The target is a bacterial glyoxalase/bleomycin resistance protein/dioxygenase superfamily protein.

Target sequence: MTKELATKSAEAMGYKSGVTIALDVSDLQRSIAWYRDVLGFKVQYVLPELGWCELETATKDTTIGLSEVQEVKLGNCTPVFAVADIEKARGHLEAHQVRFDGPTREVGGMVKLATFYDPDGNSYMLSQSLPQQ

Starting minibinder sequence: GVEEEFEEIYSLMRELNRMVQGGASLDALVDLLERILAKIRELIARLEREGASPENVAHVQKLRQLLEQLAGYIPHIFIQNLRNRRRQEEEARN

Structure prediction before any mutation:
Amino acid sequence: MTKELATKSAEAMGYKSGVTIALDVSDLQRSIAWYRDVLGFKVQYVLPELGWCELETATKDTTIGLSEVQEVKLGNCTPVFAVADIEKARGHLEAHQVRFDGPTREVGGMVKLATFYDPDGNSYMLSQSLPQQ
Amino acid sequence: GVEEEFEEIYSLMRELNRMVQGGASLDALVDLLERILAKIRELIARLEREGASPENVAHVQKLRQLLEQLAGYIPHIFIQNLRNRRRQEEEARN
């Protein structure tokens, strides 16, 4: 019974391959070196102008996004889950009384995004990639 | 030339980062990001009209790669805006 409920929820969410774990760091280059040399992760790309780096983890379809900030506050992890249909996923979550941070936003013709919270206020995002021509 | 347009794009990206870190509104962040994306797309279109020289092909490839990387970055704008809003709310209560 519980396994059947989890399967129905996963289908309603429409997960695709891919999750990015976004983290704040105080020194981008130091952290890149640490994740690469200590954890064995591979740099996918760096946008130095934005203080941003995405690293491939050793786990399939899972990346770490590092953002350089002035002050790192502990508990700054935000998972971003890729979904096929963000409005359907949002509908499912709202039917379960999940709170969202505002409306779903489309950005640059590239992605739709929505931020939601667990019962303790931990934040998560849904991301729907849009077709590029 | 093309090097100057790349530097203009990078300069706007640095401005976006300053605005993100400075707690700018989500609308302002998205507006600047949209401007950056528009400049990249406009440059790609122009280079493709100029022809498929090896140099232009390499520039277009680099610019398309940058678009993909920016798409990966976009969620972070929202994450930082949320964290900045929460931090400002905490400061206002103290």
């Amino acid at each position: 019974m519980t396994k059947e409920l989890a399967t129905k929820s996963a289908e309603a969410m429409g997960y695709k391959s891919g999750v990015t774990i976004a983290l704040d760091v105080s020194d981008l280059q130091r952290s890149i070196a640490w994740y690469r040399d200590v954890l064995g992760f591979k740099v996918q790309y760096v946008l130095p102008e934005l203080g941003w780096c995405e690293l491939e983890t050793a786990t399939k379809d899972t990346t770490i996004g590092l953002s350089e900030v002035q002050e790192v506050k502990l508990g700054n992890c935000t998972p971003v889950f890729a979904v096929a249909d963000i409005e359907k996923a949002r509908g499912h979550l709202e039917a379960h009384q999940v709170r969202f941070d505002g409306p779903t936003r489309e950005v640059g013709g590239m992605v739709k995004l929505a931020t939601f919270y667990d019962p303790d206020g931990n934040s998560y995002m849904l991301s729907q990639s849009l077709p590029q021509q | 030339g093309v090097e100057e347009e790349f530097e203009e794009i990078y300069s706007l990206m640095r401005e976006l980062n300053r605005m993100v870190q400075g707690g700018a509104s989500l609308d302002a962040l998205v507006d600047l990001l949209e401007r950056i994306l528009a400049k990249i797309r406009e440059l790609i279109a122009r280079l493709e009209r100029e022809g498929a020289s090896p140099e232009n092909v390499a520039h277009v490839q680099k610019l398309r790669q940058l678009l993909e990387q920016l798409a990966g970055y976009i969620p972070h704008i929202f994450i930082q805006n949320l964290r900045n809003r929460r931090r400002q709310e905490e400061e206002a209560r103290n």

All structures and binding outcomes here are computed predictions, and none comes from an experiment.

Q: Does the binder variant with M13Y, L26Y and E34Y represent an improvement on the starting sequence?

A: No, it is a predicted regression. Y13 lies against the target's E49 and L50 as methionine does, and Y34 keeps the hydrogen bond to the target's G108 backbone while reaching V107. Y26 leans on the target's R105, but the binder's D27 loses its salt bridge to that arginine, a loss the added aromatic contact may not repay. The starting design remains the parent sequence, on which the next trial builds.

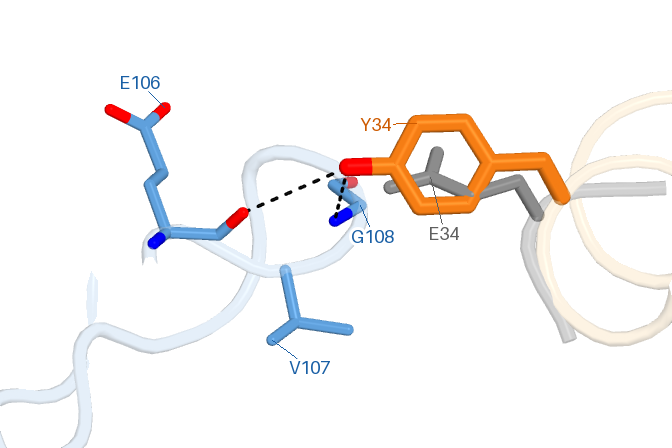
E34Y beside target E106, V107 and G108, with the old side chain gray, the new one orange and target residues blue. Here and below, any dashes link polar atoms that lie close in one sampled model; the description keeps to bonds found in a majority of the models.

Q: Do L70R, R86K and E90A leave the target bound more firmly than the parent sequence does?

A: No, far less firmly in the prediction, which yields no reliable bound arrangement. In the parent sequence, R86 rests on the target's Y117 and hydrogen-bonds to its G121 backbone, while E90 pairs with its K73. Alanine cannot form that salt bridge, and R70 would put a charge near the target's hydrophobic L47 and L50. Either could contribute.

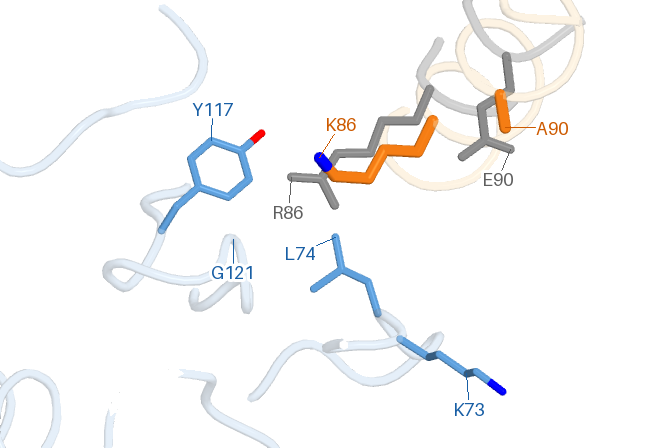
R86K and E90A with target K73, Y117 and G121.

Q: Do D27E, I74R and R85A improve complementarity at the interface?

A: No, predicted binding worsens sharply, and the binder's placement becomes uncertain. In the parent sequence, I74 sits against the target's V107 and V111, a nonpolar patch that probably suits arginine poorly. D27 and R85 form salt bridges with the target's R105 and D101, respectively. Glutamate might preserve the first, but alanine cannot preserve the second.

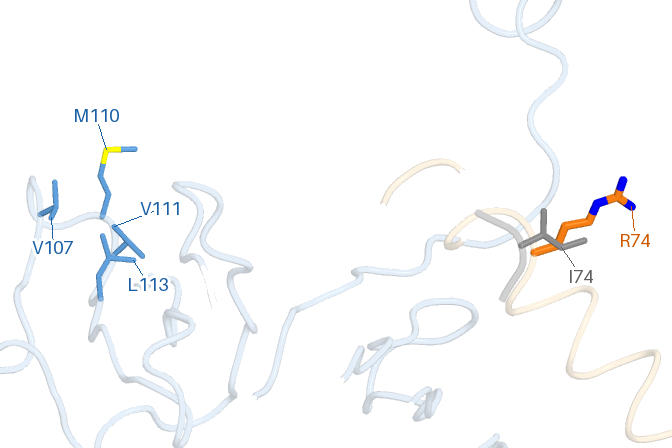
I74R with target V107, M110, V111 and L113.

Q: Do L37V, I74A and H76N do anything to binding at all?

A: Yes, they are predicted to strengthen it, although every side chain shrinks. V37 still touches the target's M110, A74 only grazes its V107 and V111, and the binder's N76 retains histidine's contact with target W52 and hydrogen bond to S67. Elsewhere, the binder's L33 reaches target V107 and its Q80 bonds to target S67, so less bulk may let the helices settle better. This variant becomes the parent sequence.

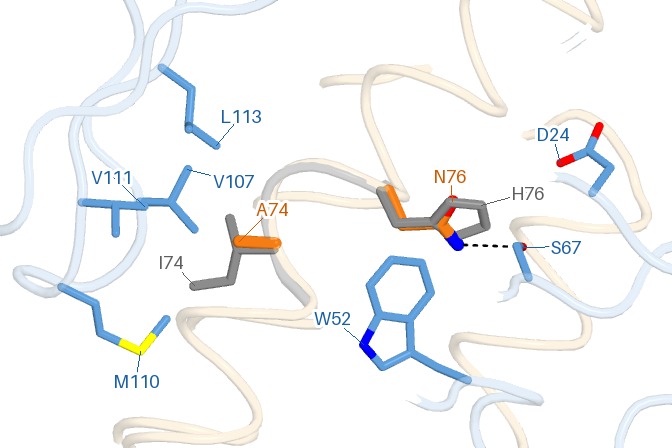
H76N and I74A with target W52, S67, V107 and V111.

Q: Is the variant with V30I and E34D an improvement in binding?

A: Yes, a predicted improvement. On the binder's second helix, V30 hardly reaches the target's R105 and V107, whereas isoleucine, one carbon larger, rests against both and plausibly fills a gap. The shorter D34 gives up packing against the target's G108 but keeps the hydrogen bond to its backbone. Both substitutions are carried forward.

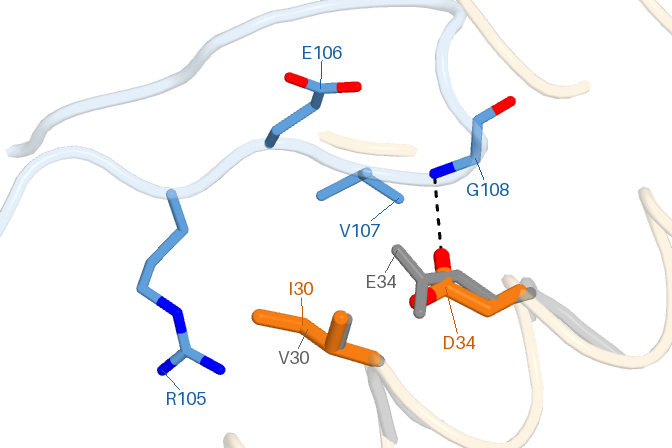
E34D and V30I with target R105, V107 and G108.

Q: Would you expect Q69Y, A71W and R85H to hold the target more firmly than the parent sequence does?

A: The predicted hold is much weaker. Y69 reproduces glutamine's contacts with the target's Y45 and L47, and W71 extends from its M110 to V111 and S129. H85, however, loses the salt bridge to target D101. That loss, or the difficulty of fitting tryptophan into an alanine's space, may outweigh the added contact.

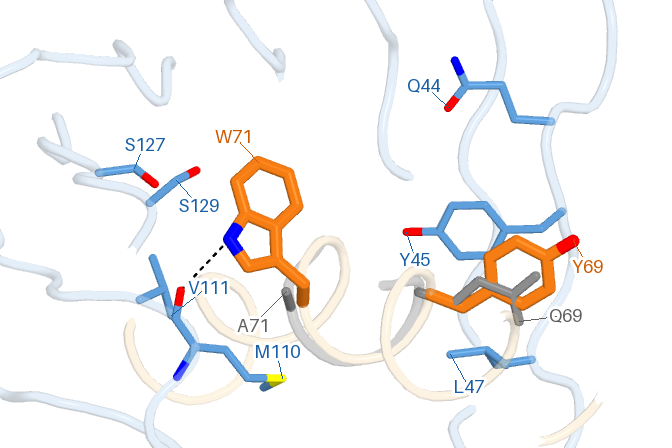
Q69Y and A71W with target Y45, L47, M110, V111 and S129.

Q: Do N17V, I30Y and L70W make the two surfaces more complementary?

A: No, modelled binding worsens greatly. V17 stays on the target's L50, Y30 adds a hydrogen bond to its E106 backbone, and W70 spans its L50 and M110. Yet the binder's L16, Q21 and A71 all lose contacts, suggesting that the large rings make room for themselves by displacing other parts of the interface.

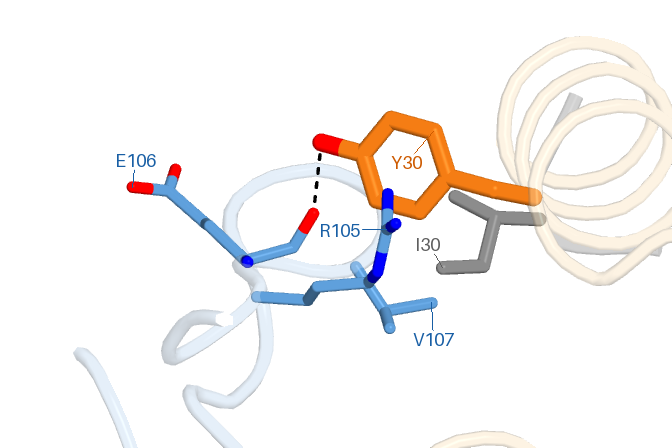
I30Y with target R105, E106 and V107.

Q: Do F78D, R83Y and R86V have any effect on binding?

A: Yes, they weaken it in the prediction. F78 nestles among the target's R105, V107, L113 and M125, whereas aspartate keeps only M125 and brings a negative charge near the target's acidic D101. Y83 still forms hydrogen bonds but cannot replace the salt bridge to target D24, and V86 loses the bond to the target's G121 backbone. Both packing and charge matching probably suffer.

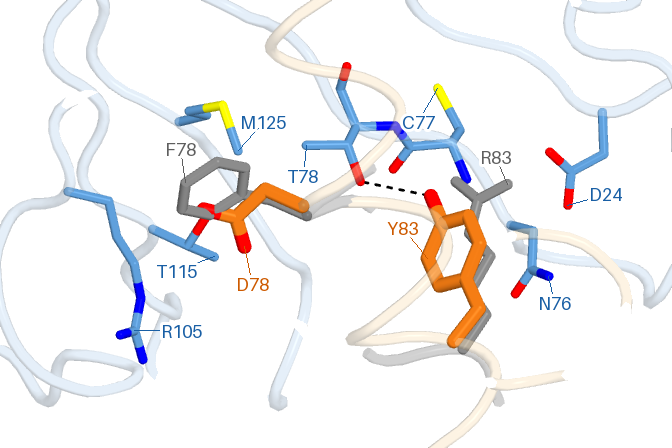
R83Y and F78D with target D24, N76, T78, R105 and M125.

Q: Does the variant with I30V, L33K and R83L improve on the parent sequence?

A: No, it is a large predicted regression. V30 withdraws from the target's R105 and V107, and K33 sets a charged side chain against that nonpolar valine. L83 forfeits arginine's salt bridge to target D24 and its hydrogen bonds to target T78 and the N76 backbone. This polar site seems a poor home for leucine, though the effects cannot be separated.

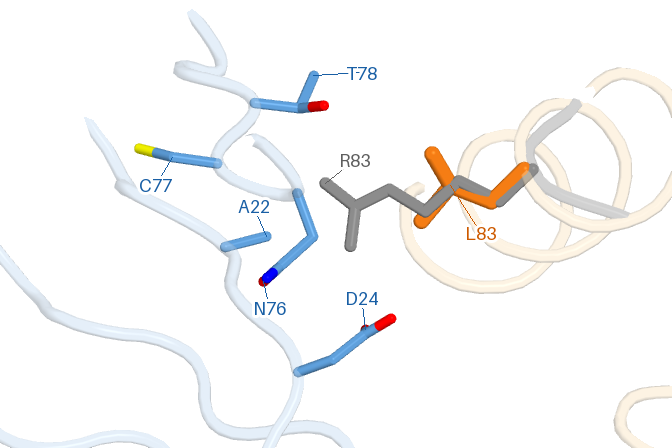
R83L with target D24, N76 and T78.

Q: With L26Q, Q80R and E90D, is the target bound more firmly?

A: No, less firmly, as computed. Q26 gains a hydrogen bond to the target's R105, and R80 trades glutamine's hydrogen bonds to target D24 and S67 for a salt bridge to D24 and contact with V69. D90 loses the salt bridge to target K73, perhaps because aspartate has the charge but lacks the reach.

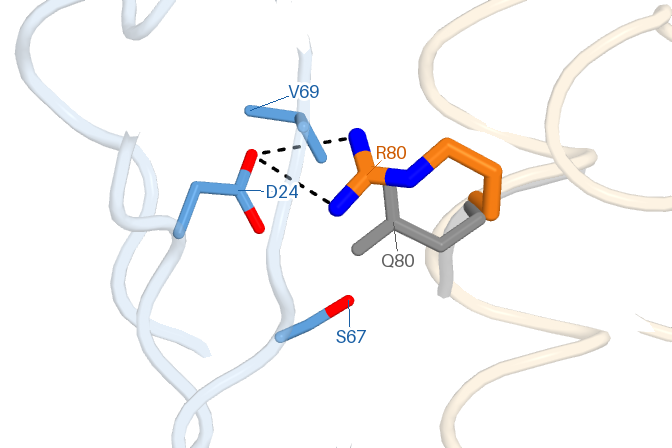
Q80R with target D24, S67 and V69.

Q: Do Y10F, L33M and E68P improve the fit to the target?

A: Yes, predicted binding improves. F10 lies on the target's E49 as tyrosine does, M33 takes over leucine's contact with its V107, and binder position 68 makes no lasting contact before or after. The binder's A74 now settles against V107 too. Flexible methionine may permit a closer fit, but the contacts do not clearly explain the gain. All three substitutions enter the parent sequence.

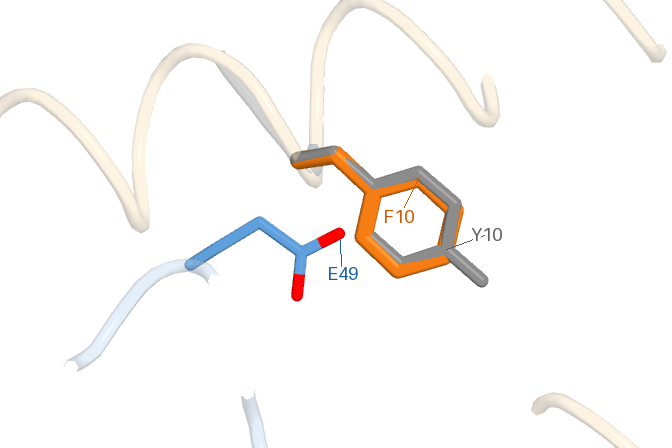
Y10F with target E49.

Q: Do R14Y, Q80N and R86F change binding at all?

A: Yes, they are predicted to weaken it. Y14 still touches the target's E49, though without arginine's complementary charge. N80, shorter than glutamine, keeps the hydrogen bond to target S67 but loses the one to D24. F86 only brushes the target's Y117, and its ring cannot donate a hydrogen bond to the G121 backbone. These polar losses are a likely cost.

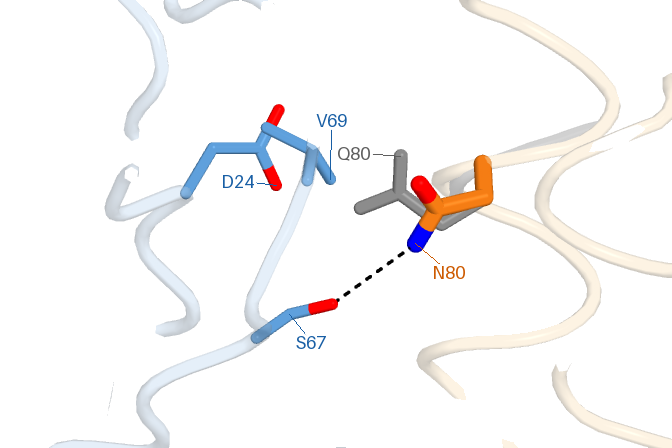
Q80N with target D24, S67 and V69.

Q: Does combining A74F, L82H and R86Q represent an improvement?

A: No, a marked regression is predicted. F74 spreads across the target's V107, M110 and V111, and H82 adds a hydrogen bond to its Y117, while Q86 lets go of its G121. Since the earlier move from isoleucine to alanine accompanies a gain, a ring at position 74 may wedge the surfaces apart, although no trial tests this alone.

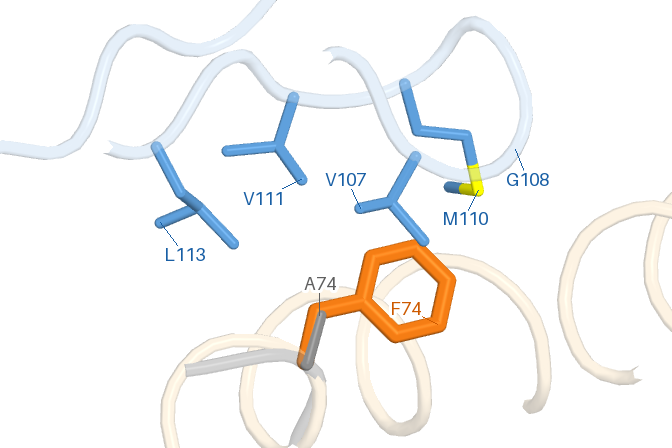
A74F with target V107, M110 and V111.

Q: What do you think: do F10R, N17W and Y73L leave the target more firmly bound?

A: No, about as firmly, according to the prediction. R10 stays on the target's E49 and W17 on its L50, while L73 keeps tyrosine's contacts with its L50 and W52 and adds L47. The binder's Q21 loses its hydrogen bond to the target's E68 backbone. This region may be tolerant, or gains and losses may cancel. The parent sequence is unchanged.

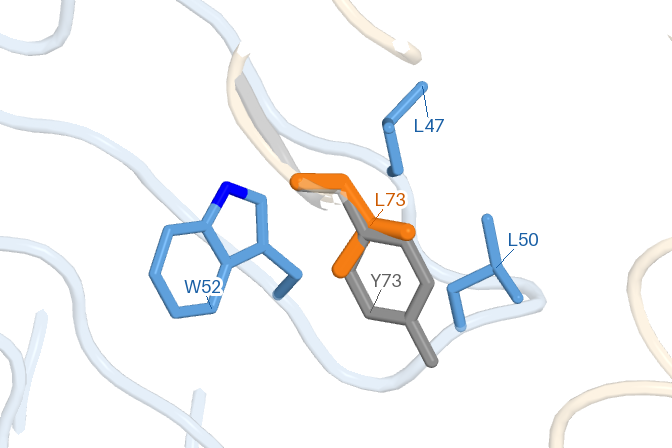
Y73L with target L47, L50 and W52.

Q: Is the interface more complementary with Q21R, M33D and I79L?

A: No, computed binding is far worse. R21 loses the bond to the target's E68 backbone, and D33 puts a charge against its V107, probably unwelcome just as lysine seems to be. L79, branched differently from isoleucine, only skims the target's T78 and M125. The salt bridge from binder E90 to target K73 also disappears.

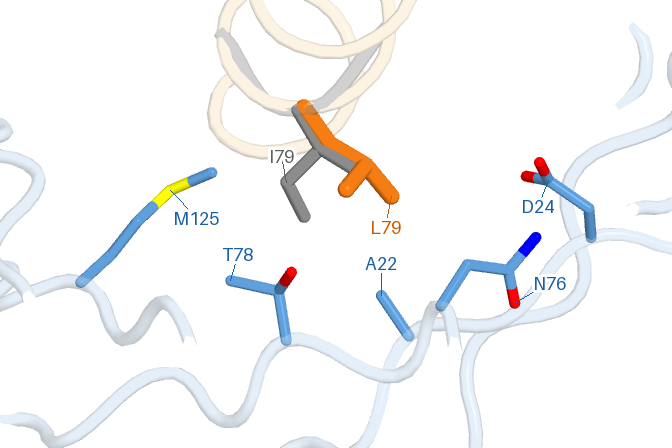
I79L with target A22, D24, T78 and M125.

Q: Do I30V and L82K make any difference to binding?

A: Yes, they reduce predicted binding. V30 keeps the target's V107 but loses R105. K82 remains on its Y117 and adds a hydrogen bond to S123, yet farther along the helix the binder's R86 and E90 release target G121 and K73. The lysine may shift the end of that helix, and the smaller valine may also contribute.

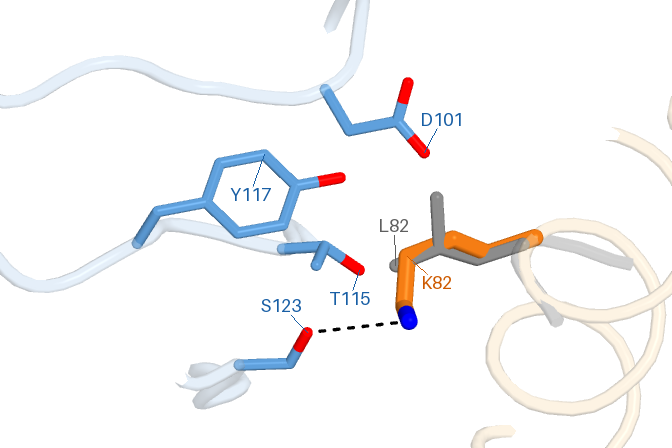
L82K with target D101, T115, Y117 and S123.

The best design overall carries Y10F, V30I, L33M, E34D, L37V, E68P, I74A and H76N. It is predicted to bind far better than the start, with a confidently modelled interface.

Final sequence: GVEEEFEEIFSLMRELNRMVQGGASLDALIDLMDRIVAKIRELIARLEREGASPENVAHVQKLRQLLPQLAGYAPNIFIQNLRNRRRQEEEARN

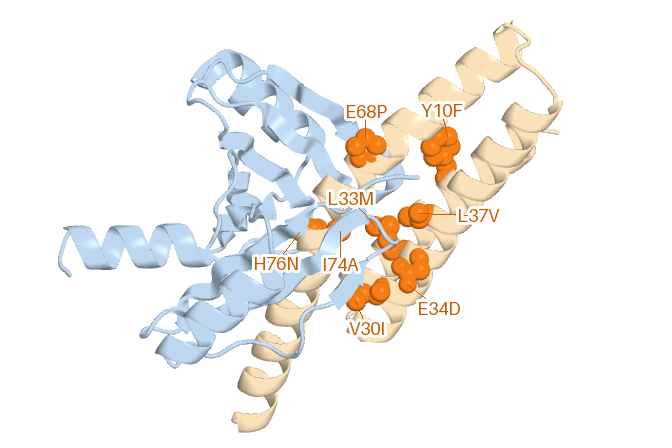
The final complex, with the target pale blue, the binder pale orange and side chains that differ from the start as orange spheres.

Because substitutions come in groups, the preference at each position is an inference. Around the target's V107 and M110, the predictions favor nonpolar binder side chains of modest size: I30, M33 and V37, with alanine at 71 and 74. The binder's third helix supplies further hydrophobic contact, with P75, F78 and I79 around target M125 and L82 on target Y117. Binder positions 10, 17 and 73, near the target's E49 and L50, appear more forgiving.

The predictions also favor polar side chains that match their partners in charge and reach. The binder's D27, R83, R85 and E90 pair with the target's R105, D24, D101 and K73, respectively. Hydrogen bonds join binder D34 and R41 to the target's G108 backbone, binder N76 to target S67, binder Q80 to target D24 and S67, and binder R86 to the target's G121 backbone. Designs fare worse in the predictions when they put large rings at 30, 70, 71 or 74, place charges at 33, 74 or 78, or give up these polar anchors in exchange for extra contact.